# Designing an antibody Fv against UPF0250 protein HMPREF1052_1112

The target is UPF0250 protein HMPREF1052_1112 from Pasteurellaceae, or possibly one domain of it.

Target sequence: MATEQDFEKLKEVMEFPAKMTFKVAGINREGLAADLVAVVQQYLKGDYTPRETKSSKGTYNSVSIDIVAENFDQVETLYKELAKVDGVKLVI

Starting Fv, numbered sequentially along each chain: VH: EVQLVESGGGLVQPGGSLRLSCAASGFTLSDYAMSWVRQAPGKGLEWVSLITYIGLATYADSVKGRFIISRDNSKNTLYLQMNSLRAEDTAVYYCARLGDFLPPLVWGQGTTVTVSS VL: DIQLTQSPSFLSASVGDRVTITCRASQGIDPLFAWYQQKPGKAPKLLIYGDDTLASGVPSRFSGSGSGTEFKLTISSLQPEDFATYYCQQISKSLTITFGQGTRLEIK

Co-folded model of the target and the binder:
Amino acid sequence: MATEQDFEKLKEVMEFPAKMTFKVAGINREGLAADLVAVVQQYLKGDYTPRETKSSKGTYNSVSIDIVAENFDQVETLYKELAKVDGVKLVI
Amino acid sequence: EVQLVESGGGLVQPGGSLRLSCAASGFTLSDYAMSWVRQAPGKGLEWVSLITYIGLATYADSVKGRFIISRDNSKNTLYLQMNSLRAEDTAVYYCARLGDFLPPLVWGQGTTVTVSS
Amino acid sequence: DIQLTQSPSFLSASVGDRVTITCRASQGIDPLFAWYQQKPGKAPKLLIYGDDTLASGVPSRFSGSGSGTEFKLTISSLQPEDFATYYCQQISKSLTITFGQGTRLEIK
């Protein structure tokens, strides 16, 4: 997880509303993308179509979710909460 | 063709500043996580910094507070601003585009920074 | 930060040998590992990512394995072009990258 200092520096340069993509690397399990979308929907109401890329052996899945963040608290919260989803290795 | 071309290296005195550039072609730089990795003469690889898709930047402890990674999407260019340079910062600096599972995958040819009196 | 220790630091072997390089992480935080080959004067080349997956164009004699804090790169039948320095690499959840100190592989 990135540090609070890293987030404070990002906050200084972000302007809102902000179009952005969260990319999540995790194990390739049934329901990973749906669980990630559900987390996003808790904080940002809307419909989301995740993009998925499997590793060549199928062990891992990279899930991309496009959002429009209204403020920095949403960005920091989503980064933190997406990392807690079962099977997630990294939130980028 | 995907390419990364570093520039801006040179000779600089201790305490000085230098800005490295990494011009990206064949892809949109802001769609990828990007990183700087360095290698001192005769030494191993040392990660320096990365910037994520959302613009979140992280740094190695050895450069934190002195180096700033940034990008200019209109120029499709990644930067490394290096301040308060020290002799131990002497290295070849590589720009890298990270892959889907975040290994540095596509590398530039490197640019040489020498910090010496 | 996580530290990666490679062993051995130096290895001399013959063409045809099976070679194994080990990378051990200082913490068991379940990182994703990668392996790189670097020849003198060249940028590193990705061999293995996601712990065990061959990068495009990498010969099948290379393989990655391991779990937890210990990961291995194996070359099943060493070829003359495999003379190089090898690095392991991890990325942590804090979005920091660490490389191992390197293993220099020389052909006898």
């Amino acid at each position: 997880m990135a540090t609070e200092q890293d987030f404070e520096k990002l906050k200084e340069v972000m302007e809102f509303p902000a179009k952005m993509t969260f990319k999540v690397a995790g194990i390739n399990r049934e329901g990973l993308a749906a669980d990630l979308v559900a987390v996003v929907q808790q904080y940002l109401k809307g419909d989301y179509t995740p993009r998925e890329t499997k590793s060549s052996k199928g062990t891992y899945n990279s899930v991309s979710i496009d959002i429009v963040a209204e403020n920095f608290d949403q960005v920091e919260t989503l980064y933190k909460e997406l990392a807690k989803v079962d099977g997630v290795k990294l939130v980028i | 063709e995907v390419q990364l071309v570093e520039s801006g290296g040179g000779l600089v005195q201790p305490g000085g500043s230098l800005r490295l550039s990494c011009a990206a072609s064949g892809f949109t730089l802001s769609d990828y996580a990007m990183s700087w990795v360095r290698q001192a003469p005769g030494k191993g690889l040392e990660w320096v910094s990365l910037i994520t898709y959302i613009g979140l930047a992280t740094y190695a402890d050895s450069v934190k507070g002195r180096f700033i990674i940034s990008r200019d999407n209109s120029k499709n260019t990644l930067y490394l601003q290096m301040n308060s340079l020290r002799a131990e910062d002497t290295a070849v600096y590589y720009c890298a585009r990270l892959g889907d599972f975040l290994p540095p995958l596509v590398w530039g040819q490197g640019t040489t920074v020498t910090v010496s009196s | 930060d996580i530290q990666l220790t490679q062993s051995p630091s130096f290895l001399s072997a013959s063409v045809g040998d099976r070679v194994t390089i080990t990378c051990r992480a200082s913490q068991g935080i379940d990182p994703l590992f990668a392996w790189y080959q670097q020849k003198p004067g060249k940028a590193p080349k990705l061999l293995i990512y996601g712990d065990d997956t061959l990068a495009s164009g990498v010969p099948s004699r290379f393989s990655g394995s391991g779990s937890g804090t210990e990961f291995k790169l194996t070359i099943s039948s060493l070829q003359p072009e495999d003379f190089a320095t090898y690095y392991c690499q991890q990325i942590s959840k804090s979005l920091t990258i660490t490389f191992g100190q390197g293993t220099r592989l020389e052909i006898k």

Every structure and binding change here is a computed prediction, not a laboratory measurement.

## 1. VH position 56

We begin by swapping VH leucine 56 to isoleucine. The leucine rests against target Ala2, Asp6, Phe7, Leu10 and Tyr79. True or false: this swap favors binding over the starting design, our incumbent.

Prediction: False; binding is essentially unaffected, and the incumbent stays. Isoleucine loses Leu10 but keeps the rest, so a similarly sized aliphatic side chain seems sufficient.

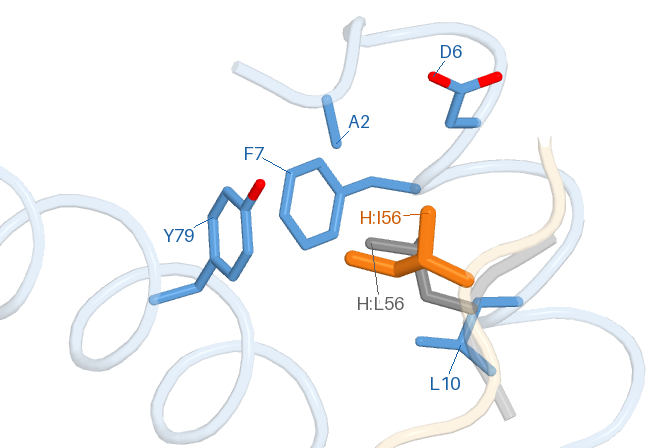
VH leucine 56 (gray) to isoleucine (orange), with target Ala2, Asp6, Phe7, Leu10 and Tyr79 (blue). Throughout, dashed lines are the polar contacts of just the one model drawn; the text goes by what most predictions agree on, which may be fewer bonds.

## 2. VH position 53 and VL position 32

Take VH tyrosine 53 to glutamine with VL leucine 32 to isoleucine. The tyrosine contacts target Lys23 and Ile92; the leucine, target Tyr60, Lys89 and Leu90. Would binding get stronger?

Prediction: No, it stays about the same, and we keep the incumbent. Gln53 trades Lys23 for a hydrogen bond to the target's Thr21 backbone, Ile32 retains only Leu90, and VH Asp100 reaches target Ser62. Gains and losses may cancel.

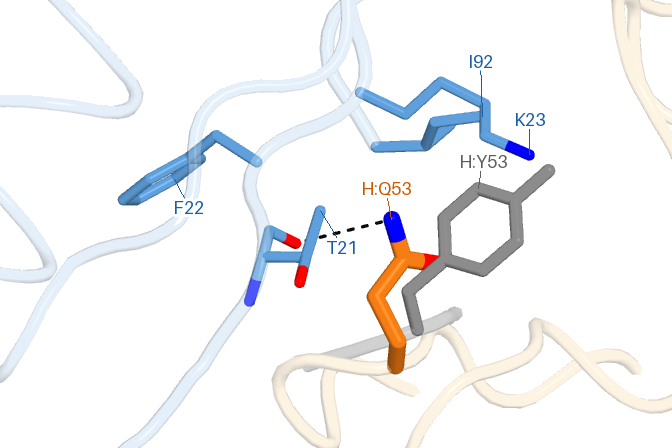
VH tyrosine 53 to glutamine, with target Thr21, Phe22, Lys23 and Ile92.

## 3. VL position 94

VL serine 94 lies against target Met1. Serine 94 to leucine: good idea or bad idea for binding?

Prediction: Neither, really. Binding holds steady, and the swap is dropped. Leucine still meets Met1, while VH Ile54 loses target Met20. A chain end is often mobile and may offer little to grip.

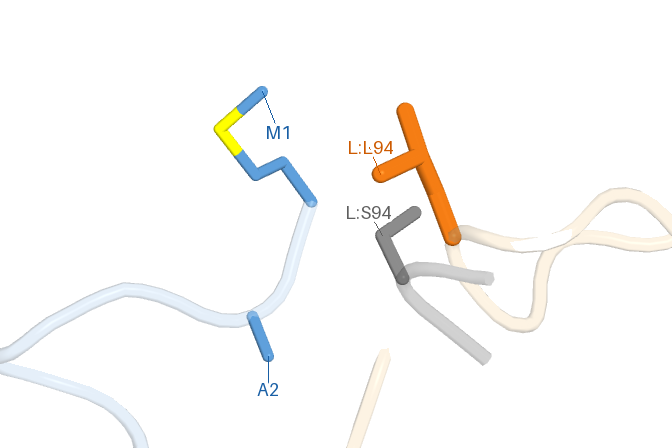
VL serine 94 to leucine, with target Met1 and Ala2.

## 4. VH positions 54 and 57

Now try VH isoleucine 54 to arginine and VH alanine 57 to glutamate. The isoleucine sits among target Leu10, Met20 and Tyr79; the alanine grazes target Asp6. Does binding go down?

Prediction: Yes, it drops, so the incumbent stands. Arg54 exchanges Leu10 for Phe22 and hydrogen-bonds to the target's Ile92 backbone, while Glu57 forms a salt bridge with target Lys9. Burying a charge among hydrophobic residues may outweigh those gains, though neither swap is tested alone.

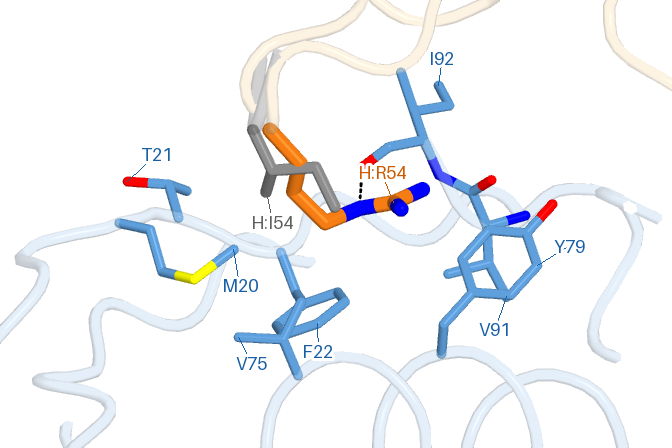
VH isoleucine 54 to arginine, with target Met20, Phe22, Tyr79 and Ile92.

## 5. VL position 91

VL isoleucine 91, in CDR-L3, leans on target Leu90. Compare the isoleucine 91 to leucine variant with the incumbent: which binds more tightly?

Prediction: Neither; they look equivalent, and isoleucine stays. Leucine makes the same contact, suggesting that branching matters little here.

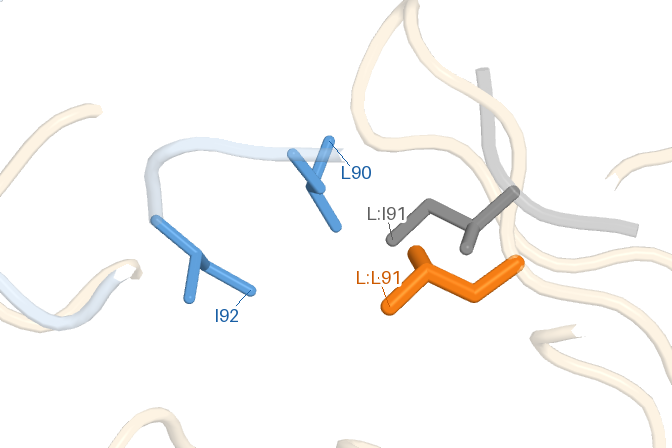
VL isoleucine 91 to leucine, with target Leu90 and Ile92.

## 6. VH position 102 and VL position 52

Consider VH leucine 102 to proline with VL aspartate 52 to serine. The leucine contacts target Leu90 and Ile92; the aspartate brushes target Lys57 and Thr59. True or false: this pair favors binding.

Prediction: True, and the variant becomes the incumbent. Pro102 keeps both partners, and Ser52 just grazes Lys57. These contacts don't explain the gain, and either swap could be responsible.

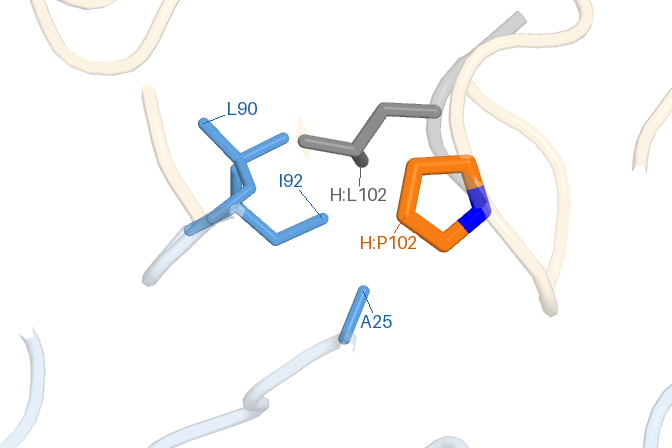
VH leucine 102 to proline, with target Ala25, Leu90 and Ile92.

## 7. VH position 53

VH Tyr53, in CDR-H2, lies against target Lys23 and Ile92. If the binder carried tyrosine 53 to leucine, would binding get stronger?

Prediction: Yes, and we carry the swap forward. Leucine keeps both partners, adds target Thr21 and forms a backbone-to-backbone hydrogen bond with Ile92. A smaller hydrophobic side chain probably lets the loop settle closer. Elsewhere, VH Asp31 and Asp100 gain hydrogen bonds to target Lys23 and Ser62, respectively, while VL loses bonds to the target backbone at Gly58 and Val88.

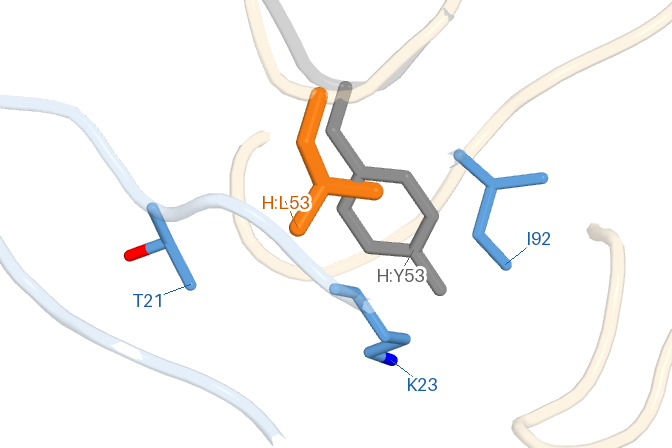
VH tyrosine 53 to leucine, with target Thr21, Lys23 and Ile92.

## 8. VH positions 53 and 58

Next come VH leucine 53 to glutamine and VH threonine 58 to methionine. The leucine contacts target Thr21, Lys23 and Ile92; the threonine hardly reaches target Asp6. Good idea or bad idea?

Prediction: Bad idea; binding drops, and both are discarded. Gln53 hydrogen-bonds to the target backbone at Thr21 and Ile92 but gives up leucine's packing, while Met58 meets target Ala2 and Asp6. The lost packing is a plausible cause, though methionine may contribute.

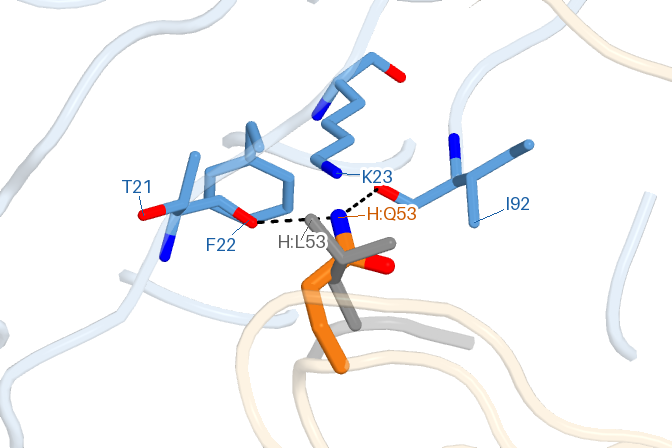
VH leucine 53 to glutamine, with target Thr21, Phe22, Lys23 and Ile92.

## 9. VH position 56

VH Leu56 nestles against target Ala2, Asp6, Phe7, Leu10 and Tyr79. So if we introduce leucine 56 to phenylalanine, does binding go down?

Prediction: Yes, it falls, and leucine stays. The ring retains only Phe7 and Tyr79. Since isoleucine is tolerated, the trouble is probably the ring's size and shape.

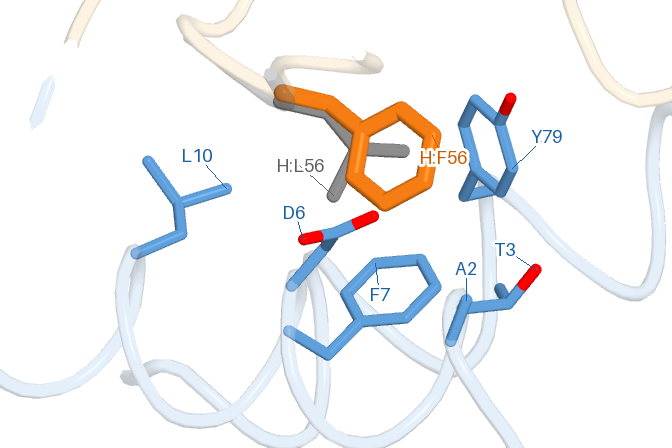
VH leucine 56 to phenylalanine, with target Ala2, Asp6, Phe7, Leu10 and Tyr79.

## 10. VH positions 32 and 101

This variant combines VH tyrosine 32 to phenylalanine and VH phenylalanine 101 to leucine. The tyrosine skims target Lys23; Phe101 covers target Thr53 to Ser55 and Tyr60 to Ser62. Which binds more tightly, variant or incumbent?

Prediction: Neither stands out, so the incumbent remains. Phe32 still skims Lys23, and Leu101 loses only Thr53 and Lys54. The remaining packing apparently suffices without an aromatic ring.

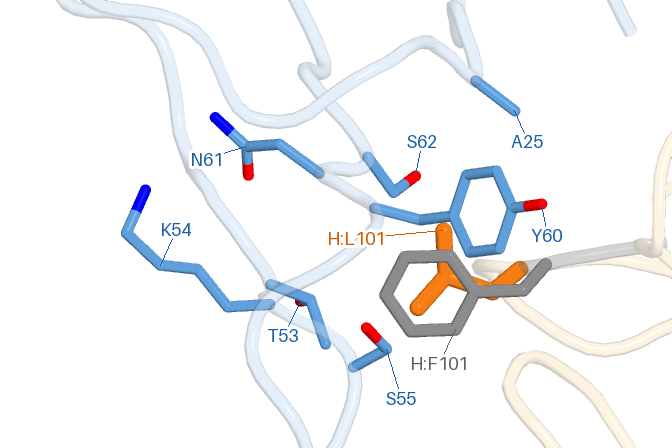
VH phenylalanine 101 to leucine, with target Thr53, Lys54, Ser55, Tyr60, Asn61 and Ser62.

## 11. VL position 94

VL Ser94 now only brushes target Met1. True or false: serine 94 to glycine favors binding.

Prediction: False; binding is about unchanged, and we keep serine. Glycine is just as marginal a contact. With leucine also neutral, this side chain seems to matter little.

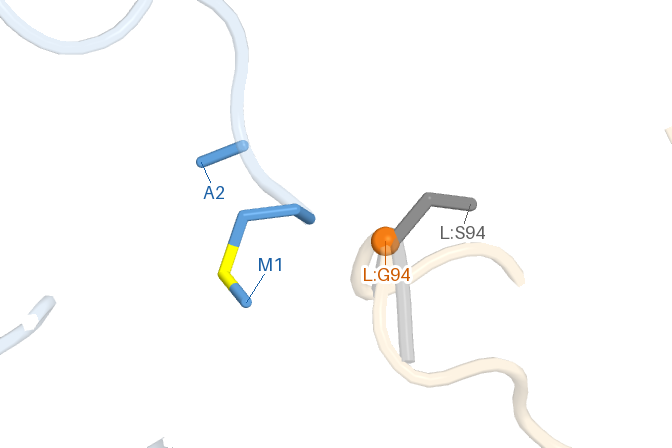
VL serine 94 to glycine, with target Met1 and Ala2.

## 12. VL position 53

VL threonine 53, in CDR-L2, hydrogen-bonds to target Ser56. Would threonine 53 to aspartate strengthen binding?

Prediction: No, binding stays about level, and the swap is set aside. Aspartate keeps that bond, packs against Ser56 and Lys57, and hydrogen-bonds to their backbones. On a target loop, such bonds may merely replace bonds to water.

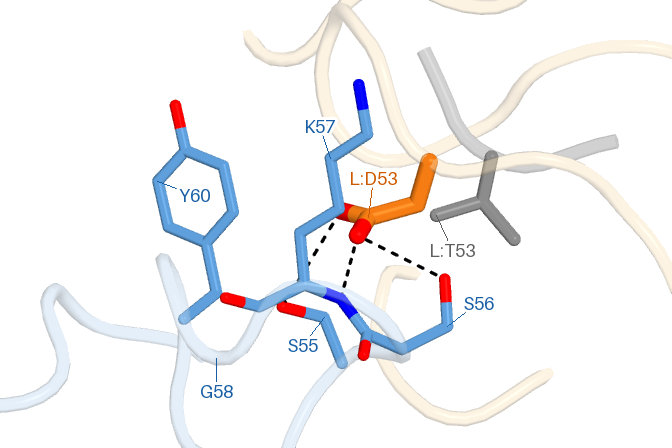
VL threonine 53 to aspartate, with target Ser55, Ser56, Lys57, Gly58 and Tyr60.

## 13. VH position 53 and VL position 51

Take VH leucine 53 to tyrosine with VL aspartate 51 to glutamate. The leucine contacts target Thr21, Lys23 and Ile92; the aspartate hydrogen-bonds to target Ser55, Lys57 and Thr59 and rests against Tyr60. Good idea or bad idea?

Prediction: Bad idea; affinity falls, and the incumbent holds. Tyr53 loses Thr21 and the backbone bond to Ile92, and Glu51 keeps only Tyr60. Undoing the earlier leucine swap could explain the drop by itself, but glutamate may also be too long for aspartate's hydrogen-bond network.

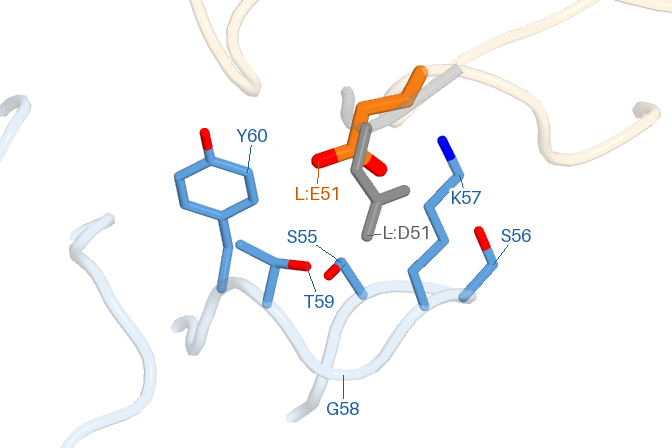
VL aspartate 51 to glutamate, with target Ser55, Lys57, Thr59 and Tyr60.

## 14. VH position 102 and VL position 93

Here we swap VH proline 102 to glycine and VL lysine 93 to arginine. The proline contacts target Leu90 and Ile92; the lysine lies against target Lys89 and shares a backbone hydrogen bond with target Met1. Does binding go down?

Prediction: No, it goes up, giving a new incumbent. Gly102 scarcely reaches either partner, while Arg93 trades lysine's contacts for hydrogen bonds to the target backbone at Ala83 and Val88. Arginine's guanidinium group suits backbone carbonyls and may supply the gain, but glycine's share cannot be separated.

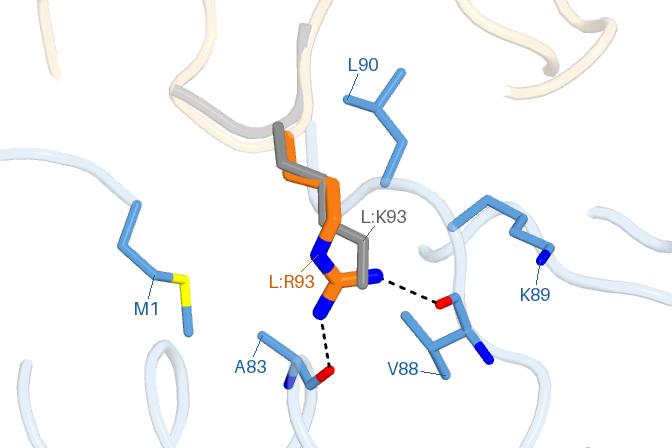
VL lysine 93 to arginine, with target Met1, Ala83, Val88 and Lys89.

## 15. VH position 101 and VL position 53

Pair VH phenylalanine 101 to leucine with VL threonine 53 to glutamine. The phenylalanine covers target Lys54, Ser55 and Tyr60 to Ser62; the threonine touches target Ser56. Which binds more tightly, variant or incumbent?

Prediction: Neither; they come out alike, and the incumbent stays. Leu101 keeps only Ser55 and Tyr60, while Gln53 adds a hydrogen bond to the target's Ser56 backbone. Both positions again appear tolerant.

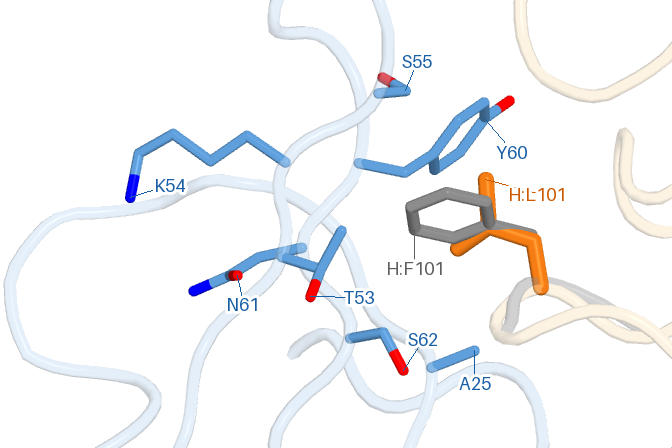
VH phenylalanine 101 to leucine, with target Lys54, Ser55, Tyr60, Asn61 and Ser62.

## What this target wants

Variant 14 is the best overall, with a confidently modelled interface and far better predicted binding than the start. It carries VH Leu53 and Gly102 with VL Ser52 and Arg93.

Final Fv: VH: EVQLVESGGGLVQPGGSLRLSCAASGFTLSDYAMSWVRQAPGKGLEWVSLITLIGLATYADSVKGRFIISRDNSKNTLYLQMNSLRAEDTAVYYCARLGDFGPPLVWGQGTTVTVSS VL: DIQLTQSPSFLSASVGDRVTITCRASQGIDPLFAWYQQKPGKAPKLLIYGDSTLASGVPSRFSGSGSGTEFKLTISSLQPEDFATYYCQQISRSLTITFGQGTRLEIK

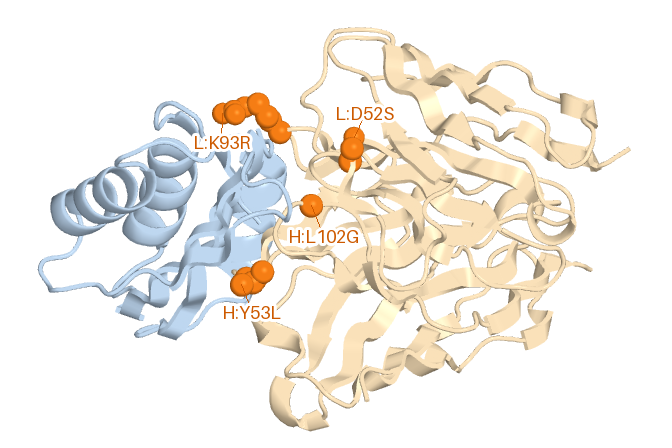
The final complex, with the target pale blue, the binder pale orange and side chains that differ from the start as orange spheres.

The predictions favor aliphatic side chains in CDR-H2: VH Leu53 against target Thr21, Lys23 and Ile92, VH Ile54 against target Leu10, Met20 and Phe22, and leucine or isoleucine at VH 56 by target Phe7 and Tyr79. Leucine at VH 53 is the only improvement isolated to one swap. VH 101 accepts phenylalanine or leucine over target Ser55 and Tyr60, as VL 91 accepts isoleucine or leucine over target Leu90.

The favored design surrounds this packing with polar contacts: VL Asp51 to the target's Ser55–Thr59 loop, VL Arg93 to the target backbone, and salt bridges from VH Asp100 to target Lys23 and VL Asp30 to target Lys89. Small residues at VH 102 and VL 52 accompany predicted gains, though only in paired swaps. VL 53 and 94 seem to offer little.

The predictions disfavor aromatic rings at VH 53 and 56 and, less certainly because the swaps are paired, glutamine at VH 53, arginine at VH 54 and glutamate at VL 51.